Designing a minibinder against an SHSP domain from Stygiolobus

A tyrosine sits on a short loop between two strands of an SHSP domain-containing protein from Stygiolobus, next to a sheet that mixes hydrophobic and acidic side chains. This protein was the target for a helical minibinder of 93 residues. Every structure, gain and loss described here was computed rather than measured.

Target sequence: MPTTIDDDPEVEILPGKDQLTVIIDLRGKDFSKLLVKANKKQLYIYDNETNSVIKIISLPTYVEPDSIKYEYHYGTYIVSLRKSE

Starting binder: GRAARDYSRAELEGFLDELLRDYLRRERQPEPDARIDSFREIVRRLRRELPGISLRSLDYAEAYSERWAKRNGASFILLRAAFRRAREIVAAQ

Folding the sequences together gives this model.
Amino acid sequence: MPTTIDDDPEVEILPGKDQLTVIIDLRGKDFSKLLVKANKKQLYIYDNETNSVIKIISLPTYVEPDSIKYEYHYGTYIVSLRKSE
Amino acid sequence: GRAARDYSRAELEGFLDELLRDYLRRERQPEPDARIDSFREIVRRLRRELPGISLRSLDYAEAYSERWAKRNGASFILLRAAFRRAREIVAAQ
Repeated sequence: MPTTIDDDPEVEILPGKDQLTVIIDLRGKDFSKLLVKANKKQLYIYDNETNSVIKIISLPTYVEPDSIKYEYHYGTYIVSLRKSE
Repeated sequence: GRAARDYSRAELEGFLDELLRDYLRRERQPEPDARIDSFREIVRRLRRELPGISLRSLDYAEAYSERWAKRNGASFILLRAAFRRAREIVAAQ
């Protein structure tokens, strides 16, 4: 049974022609030491201070993990990933 | 200024209609704009074009924008993030 954290982030995936944009709303919480990483099909957000996973997001298509670009803007991550063929 | 301004509905709606049409036009293009840049621009315009805006007026602007987005089939999550950022900036003053 999956465990749901009380403050689960809100996530929306916005498709584009060559890129996916993933918007992650931490609901106003400001985490100072989060890391954002990708593999070919998943986006990971984890807390580097506690070495724990905050969220795993399944992507609707394969992506190039090394293309990841993101910005953090007060409680919101905006992530861009290039889609694979 | 030091005191919060309540903008009229006409002022807000006039500005928001322009802002939201520009946003929707960009969202409907096949592949041009990074949404990161769109977020930054929305926050910048809210701050520059509505100086001193009160939290009450900002609440109205957000609600108007959400209804606008729903009527036009546009995602609101990026806009909501921009209004949240604007609210936090205003509240910190």

Each round mutated the binder and compared it with the parent, the best design up to that point.

The first round put tyrosine in place of Phe39 in helix 2 and phenylalanine in place of Leu78 in helix 4. The predicted effect on binding was a reduction. Phe39 had rested against the target's His73 and Ile78, and Leu78 against its Ile23. The added bulk may have fitted poorly, but the variant could not be placed reliably.

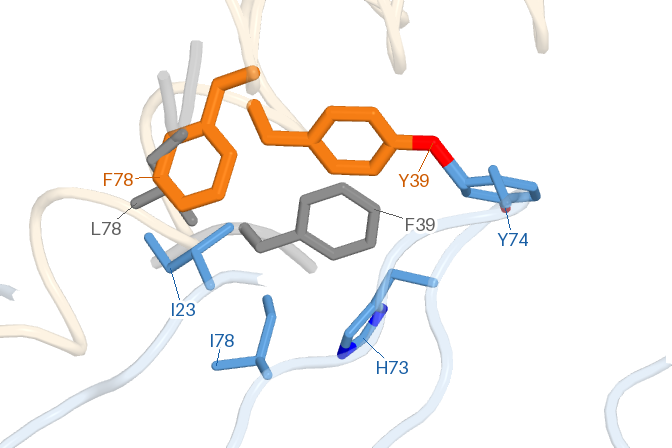
Tyrosine at 39 and phenylalanine at 78 near the target's Ile23, His73, Tyr74 and Ile78, with old side chains gray, new ones orange and target residues blue. The close-ups each come from a single predicted structure, whose polar contacts are dashed; some don't hold up in repeat predictions, and the text doesn't count them.

With leucine in place of the loop residue Glu31 and lysine in place of Ile77 in helix 4, binding was expected to be weaker. Ile77 had covered the target's Glu12 and Ile23, and a charge may suit Ile23 badly. Removing Glu31 from beside the target's Lys17 and like-charged Asp18 did not rescue the variant, whose position was uncertain.

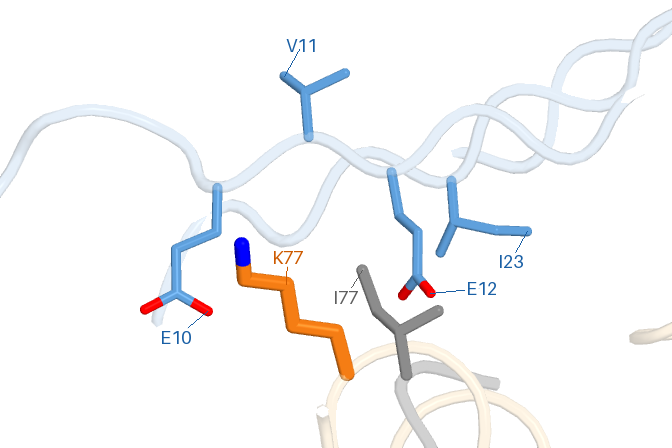
Lysine in place of Ile77, with the target's Glu10, Val11, Glu12 and Ile23.

Next came valine in place of Ile77 and leucine in place of Arg80, both in helix 4, which appeared in the model to impair binding. No dependable pose emerged. Valine has less reach toward the target's Ile23, and leucine cannot keep the arginine's salt bridge to its Glu10.

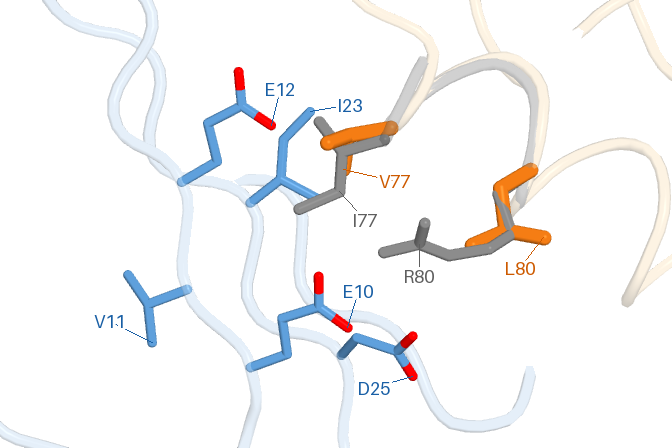
Valine at 77 and leucine at 80, overlaid on the parent's pose near the target's Glu10, Glu12, Ile23 and Asp25.

For glutamine in place of Arg35 in helix 2, again with valine in place of Ile77, the computed effect was a decline. Arg35 had hydrogen-bonded to the backbone of the target's Leu14 and Pro15. Without a trustworthy pose, neither mutation could be singled out, and the starting design remained the parent.

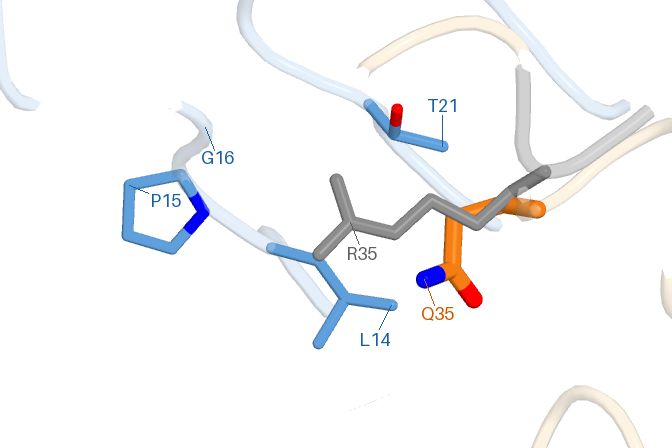
Glutamine in place of Arg35, with the target's Leu14, Pro15, Gly16 and Thr21.

Leucine in place of Phe39 and valine in place of Phe76, in helix 4, were predicted to give stronger binding. The pose shifted, and Leu39 met the target's His73 and Tyr74. Phe76 had made no lasting contact, whereas the backbone of Val76 hydrogen-bonded to the target's Glu12. Smaller side chains perhaps let the binder settle differently, although its Arg40 lost a salt bridge to the target's Glu71. Both mutations were kept.

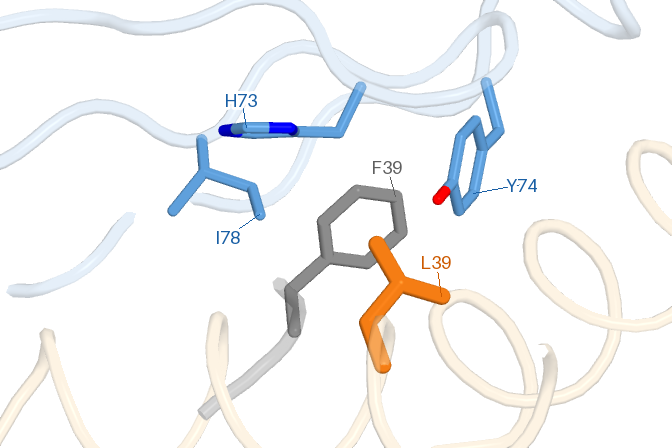
Leucine in place of Phe39, with the target's His73, Tyr74 and Ile78.

Modelling glutamine in place of Arg35 with leucine in place of Ile77 suggested enhanced binding. Leu77 occupied the same target patch of Glu10, Val11, Glu12, Ile23 and Asp25, and added a backbone hydrogen bond to Glu12. Moving the side-chain branch away from the backbone may have eased the fit. Gln35 only brushed the target's Leu14 and Thr21, where arginine had rested. This variant became the parent.

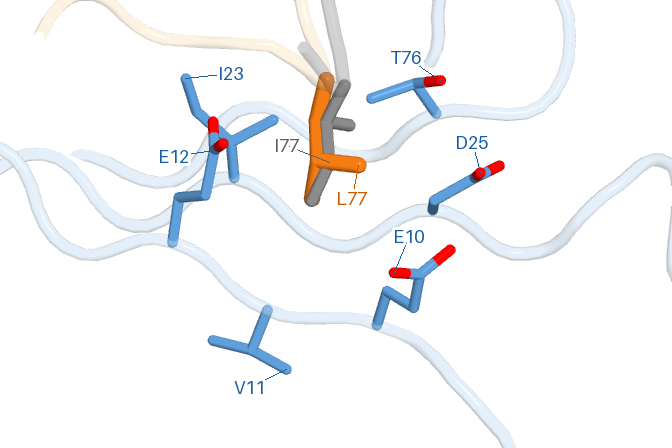
Leucine in place of Ile77, among the target's Glu10, Val11, Glu12, Ile23, Asp25 and Thr76.

The predicted effect of valine in place of Leu46 in helix 2 and asparagine in place of Ala81 in helix 4 was an improvement. Position 46 stayed clear of the target. Alanine had only grazed the tyrosine loop, but Asn81 hydrogen-bonded to the target's Thr76 and the backbone of its His73 and Tyr74. A short amide, able to both donate and accept, plausibly suited that turn. The binder's Glu31 and Pro32 also engaged the target's Lys69, and both mutations were carried forward.

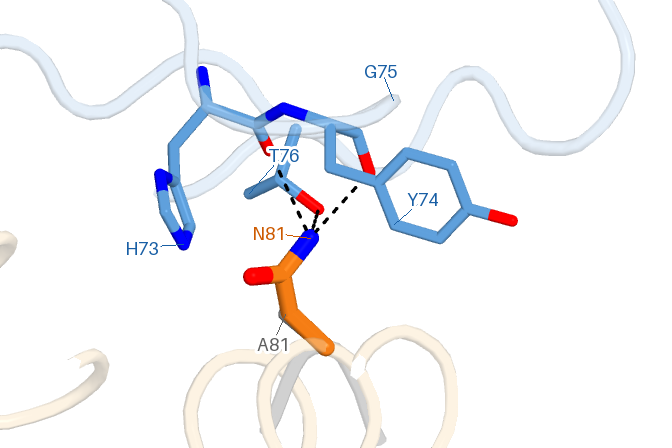
Asparagine in place of Ala81, with the target's His73, Tyr74, Gly75 and Thr76.

Proline in place of Leu77 and isoleucine in place of Glu88, in helix 4, were expected to make binding much weaker. The binder adopted a different pose, with Pro77 on the target's Tyr74, where Glu88 had hydrogen-bonded, and Ile88 on its Ile78. Proline has no backbone NH to offer the target's Glu12, which may explain the move.

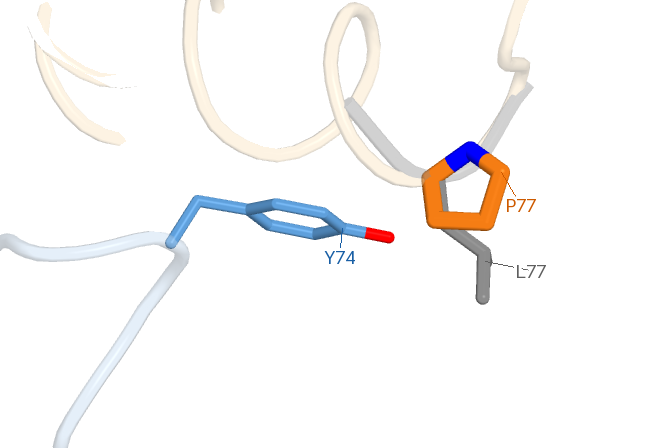
Proline in place of Leu77 near the target's Tyr74, with the parent overlaid on the new pose.

Glutamate in place of Asp33 in helix 2 and methionine in place of Leu77 appeared to impair modelled binding severely. Methionine kept leucine's contacts and also reached the target's Ile24, so lost coverage was no explanation. The longer Glu33 brought its negative charge against the target's Glu71, a plausible penalty, and the binder's Asn81 no longer nestled against the target's Thr76.

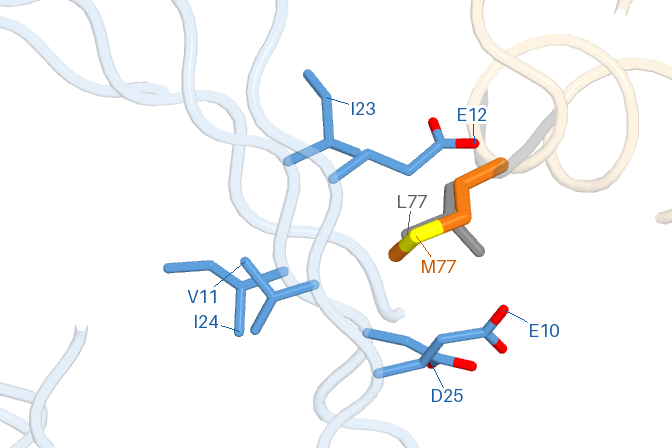
Methionine in place of Leu77, with the target's Glu10, Val11, Glu12, Ile23, Ile24 and Asp25.

For lysine in place of Pro32 and proline in place of Asp33, both in helix 2, the predicted effect was a reduction. Pro32 had lain across the target's Lys69, Tyr70, Glu71, Ile78 and Ser80. Lysine merely skimmed its Thr21, Pro33 made no stable contact, and the binder's Glu31 lost its salt bridge. A compact ring at 32 seemed to suit this stretch of sheet.

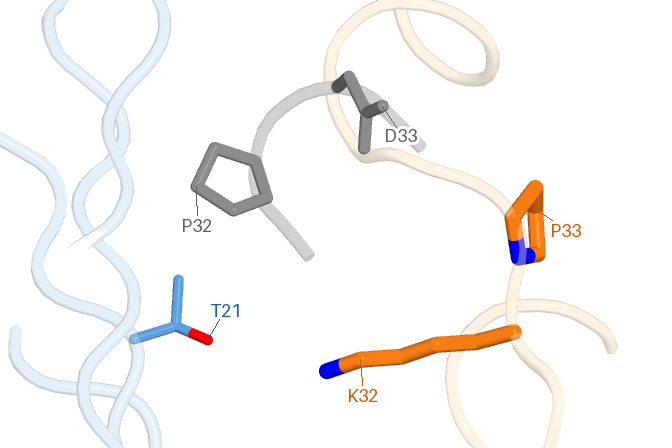
Lysine at 32 and proline at 33 near the target's Thr21, with the parent overlaid on the new pose.

Serine in place of Leu39 and methionine in place of Glu88 were predicted to give far weaker binding. Serine gave up leucine's contact with the target's His73, while methionine touched its Tyr74 without glutamate's hydrogen bond. The binder's Pro32 also lost much of its footing, hinting that helix 2 had loosened.

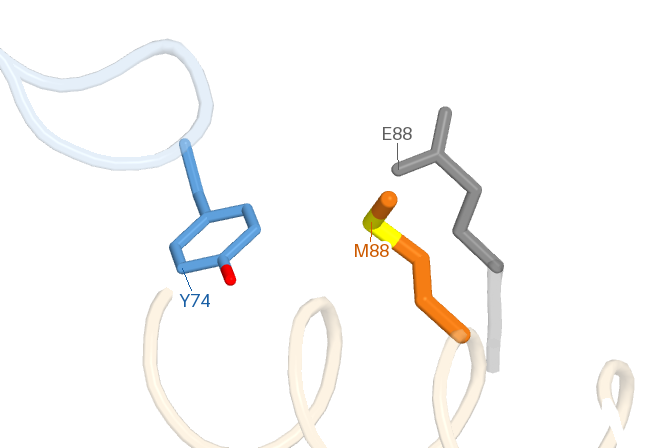
Methionine in place of Glu88, beside the target's Tyr74.

Glutamate in place of both Ala34 in helix 2 and Arg85 in helix 4 appeared to enhance binding in the model. Position 34 had no persistent contact before or after. Arg85 had leaned on the target's Tyr74; Glu85 did too, and also hydrogen-bonded to its His73, a natural partner for a carboxylate. The binder's Arg84 gained a hydrogen bond to the Tyr74 backbone, while its Leu39 drew back from His73. Both mutations joined the parent.

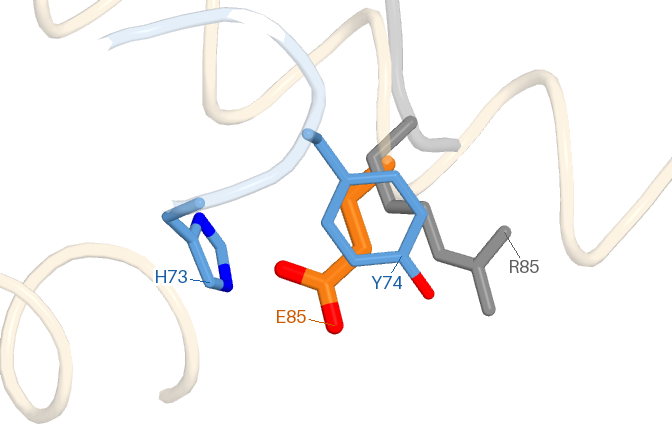
Glutamate in place of Arg85, with the target's His73 and Tyr74.

The computed effect of aspartate in place of the loop residue Pro30 and tyrosine in place of Glu85 was a large reduction. Pro30's backbone had hydrogen-bonded to the target's Ser80, and Glu85 to its His73. Disturbing either could have mattered, but the variant's placement was too uncertain to tell.

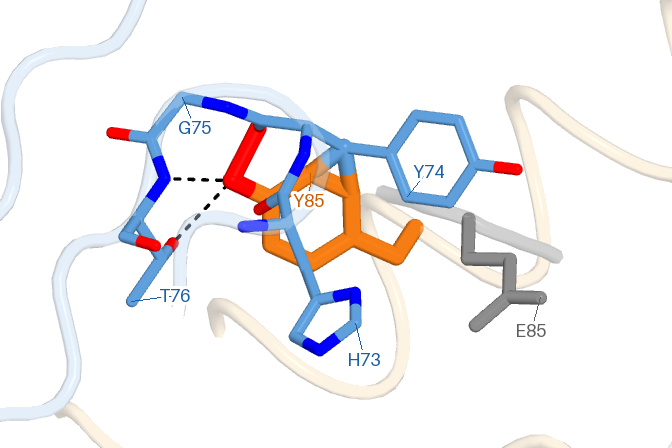
Tyrosine in place of Glu85, with the target's His73, Tyr74, Gly75 and Thr76.

With methionine in place of Ile36 in helix 2 and tyrosine in place of Glu88, binding was expected to weaken. Met36 still touched the target's Glu71, His73 and Ile78, and Tyr88 its Tyr74. The binder's Pro30 lost its backbone hydrogen bond, but otherwise the contacts explained little.

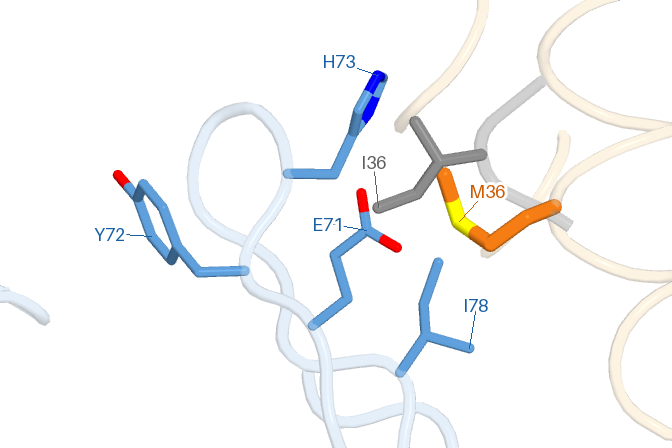
Methionine in place of Ile36, with the target's Glu71, Tyr72, His73 and Ile78.

The next model had methionine in place of Leu39 and tryptophan in place of Asn81, and binding appeared greatly impaired. Met39 lost leucine's faint contact. Trp81 spread over the target's His73, Tyr74, Thr76 and Ile78 but made none of asparagine's hydrogen bonds. The pose shifted, perhaps to accommodate the ring, and binder residues 30 to 32 left the target's Lys69 and Ser80.

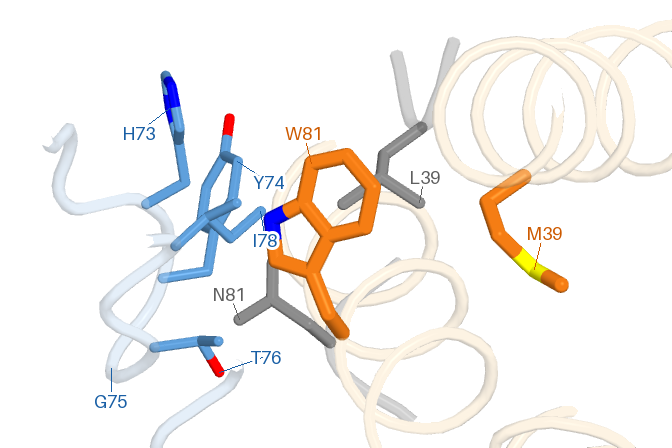
Tryptophan at 81 and methionine at 39, with the target's His73, Tyr74, Thr76 and Ile78.

For glycine in place of Leu39 and glutamate in place of Asn81, the predicted effect was a steep decline. Glu81 touched the target's His73 and Thr76 without hydrogen bonding, possibly because a carboxylate cannot donate as an amide does. Glycine made no steady contact and may have destabilized helix 2. The links to the target's Lys69 and Ser80 were again lost.

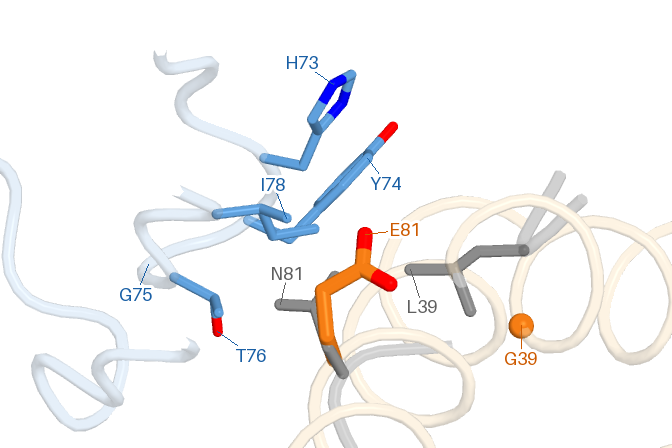
Glutamate at 81 and glycine at 39, with the target's His73, Tyr74, Thr76 and Ile78.

Alanine in place of Pro32 and glutamine in place of Arg84, in helix 4, were expected to weaken binding sharply. Ala32 no longer held the sheet. Arg84 had formed a salt bridge with the target's Asp25 and bonded to its Tyr74 backbone; the shorter, neutral glutamine only hydrogen-bonded to its Arg27. The return of the binder's Arg40 salt bridge evidently did not compensate.

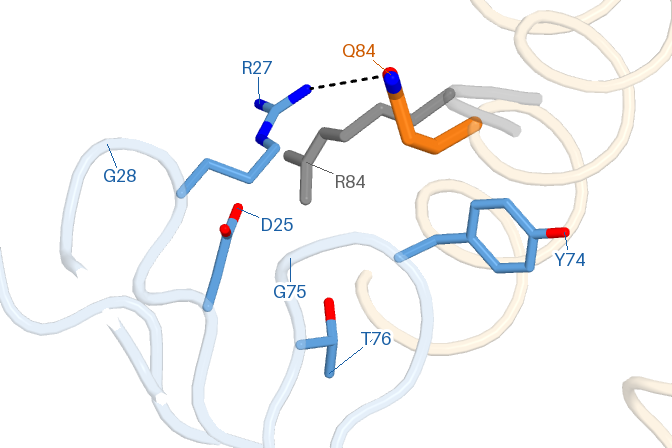
Glutamine in place of Arg84, with the target's Asp25, Arg27, Tyr74 and Thr76.

Aspartate in place of the loop residue Ser75 and glutamine in place of Leu78 appeared to impair modelled binding heavily. No reliable pose was found. Ser75 had hydrogen-bonded to the target's Glu12, which would probably repel aspartate, and Leu78 had covered its Ile23 and Ile78, poor company for an amide.

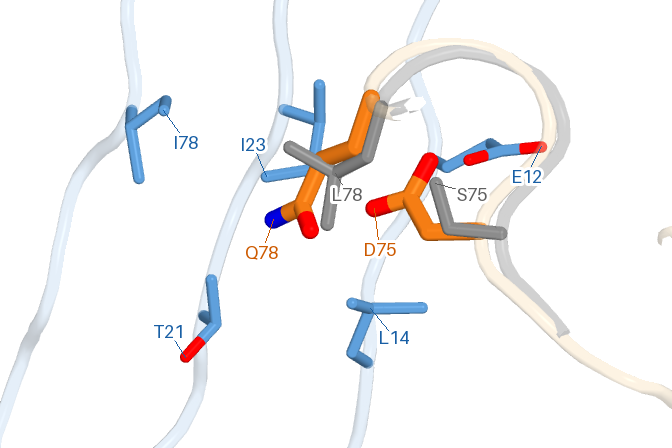
Aspartate at 75 and glutamine at 78, overlaid on the parent's pose near the target's Glu12, Leu14, Ile23 and Ile78.

The best design overall was therefore the parent that gained Glu34 and Glu85, which also carried Gln35, Leu39, Val46, Val76, Leu77 and Asn81. It was predicted to bind far better than the start, with a confidently modelled interface.

Final binder: GRAARDYSRAELEGFLDELLRDYLRRERQPEPDEQIDSLREIVRRVRRELPGISLRSLDYAEAYSERWAKRNGASVLLLRNAFREAREIVAAQ

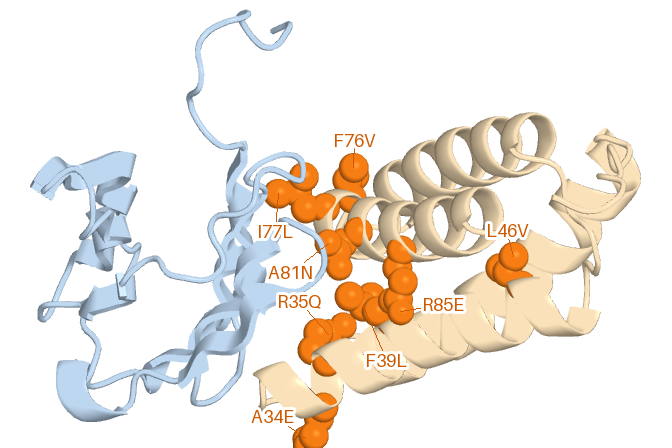
The final complex, with the target pale blue, the binder pale orange and side chains that differ from the start as orange spheres.

Because mutations came in pairs, single-position preferences remain inferences. The predictions favored an interface carried mainly by helix 4: leucines at binder positions 77 and 78 over the target's Ile23, with Ser75 and the backbone of 76 and 77 bonding to its Glu12. They favored arginines at 80 and 84 facing the target's Glu10 and Asp25, and a short amide at 81 with glutamates at 85 and 88 around its His73 and Tyr74. On helix 2, they favored proline at 32, isoleucine at 36 and leucine at 39, with Glu31 just before it meeting the target's Lys69. They disfavored acids near the target's Glu12 or Glu71, proline or valine at 77, polar residues over its Ile23, and trading the hydrogen bonds at its tyrosine loop for bulk.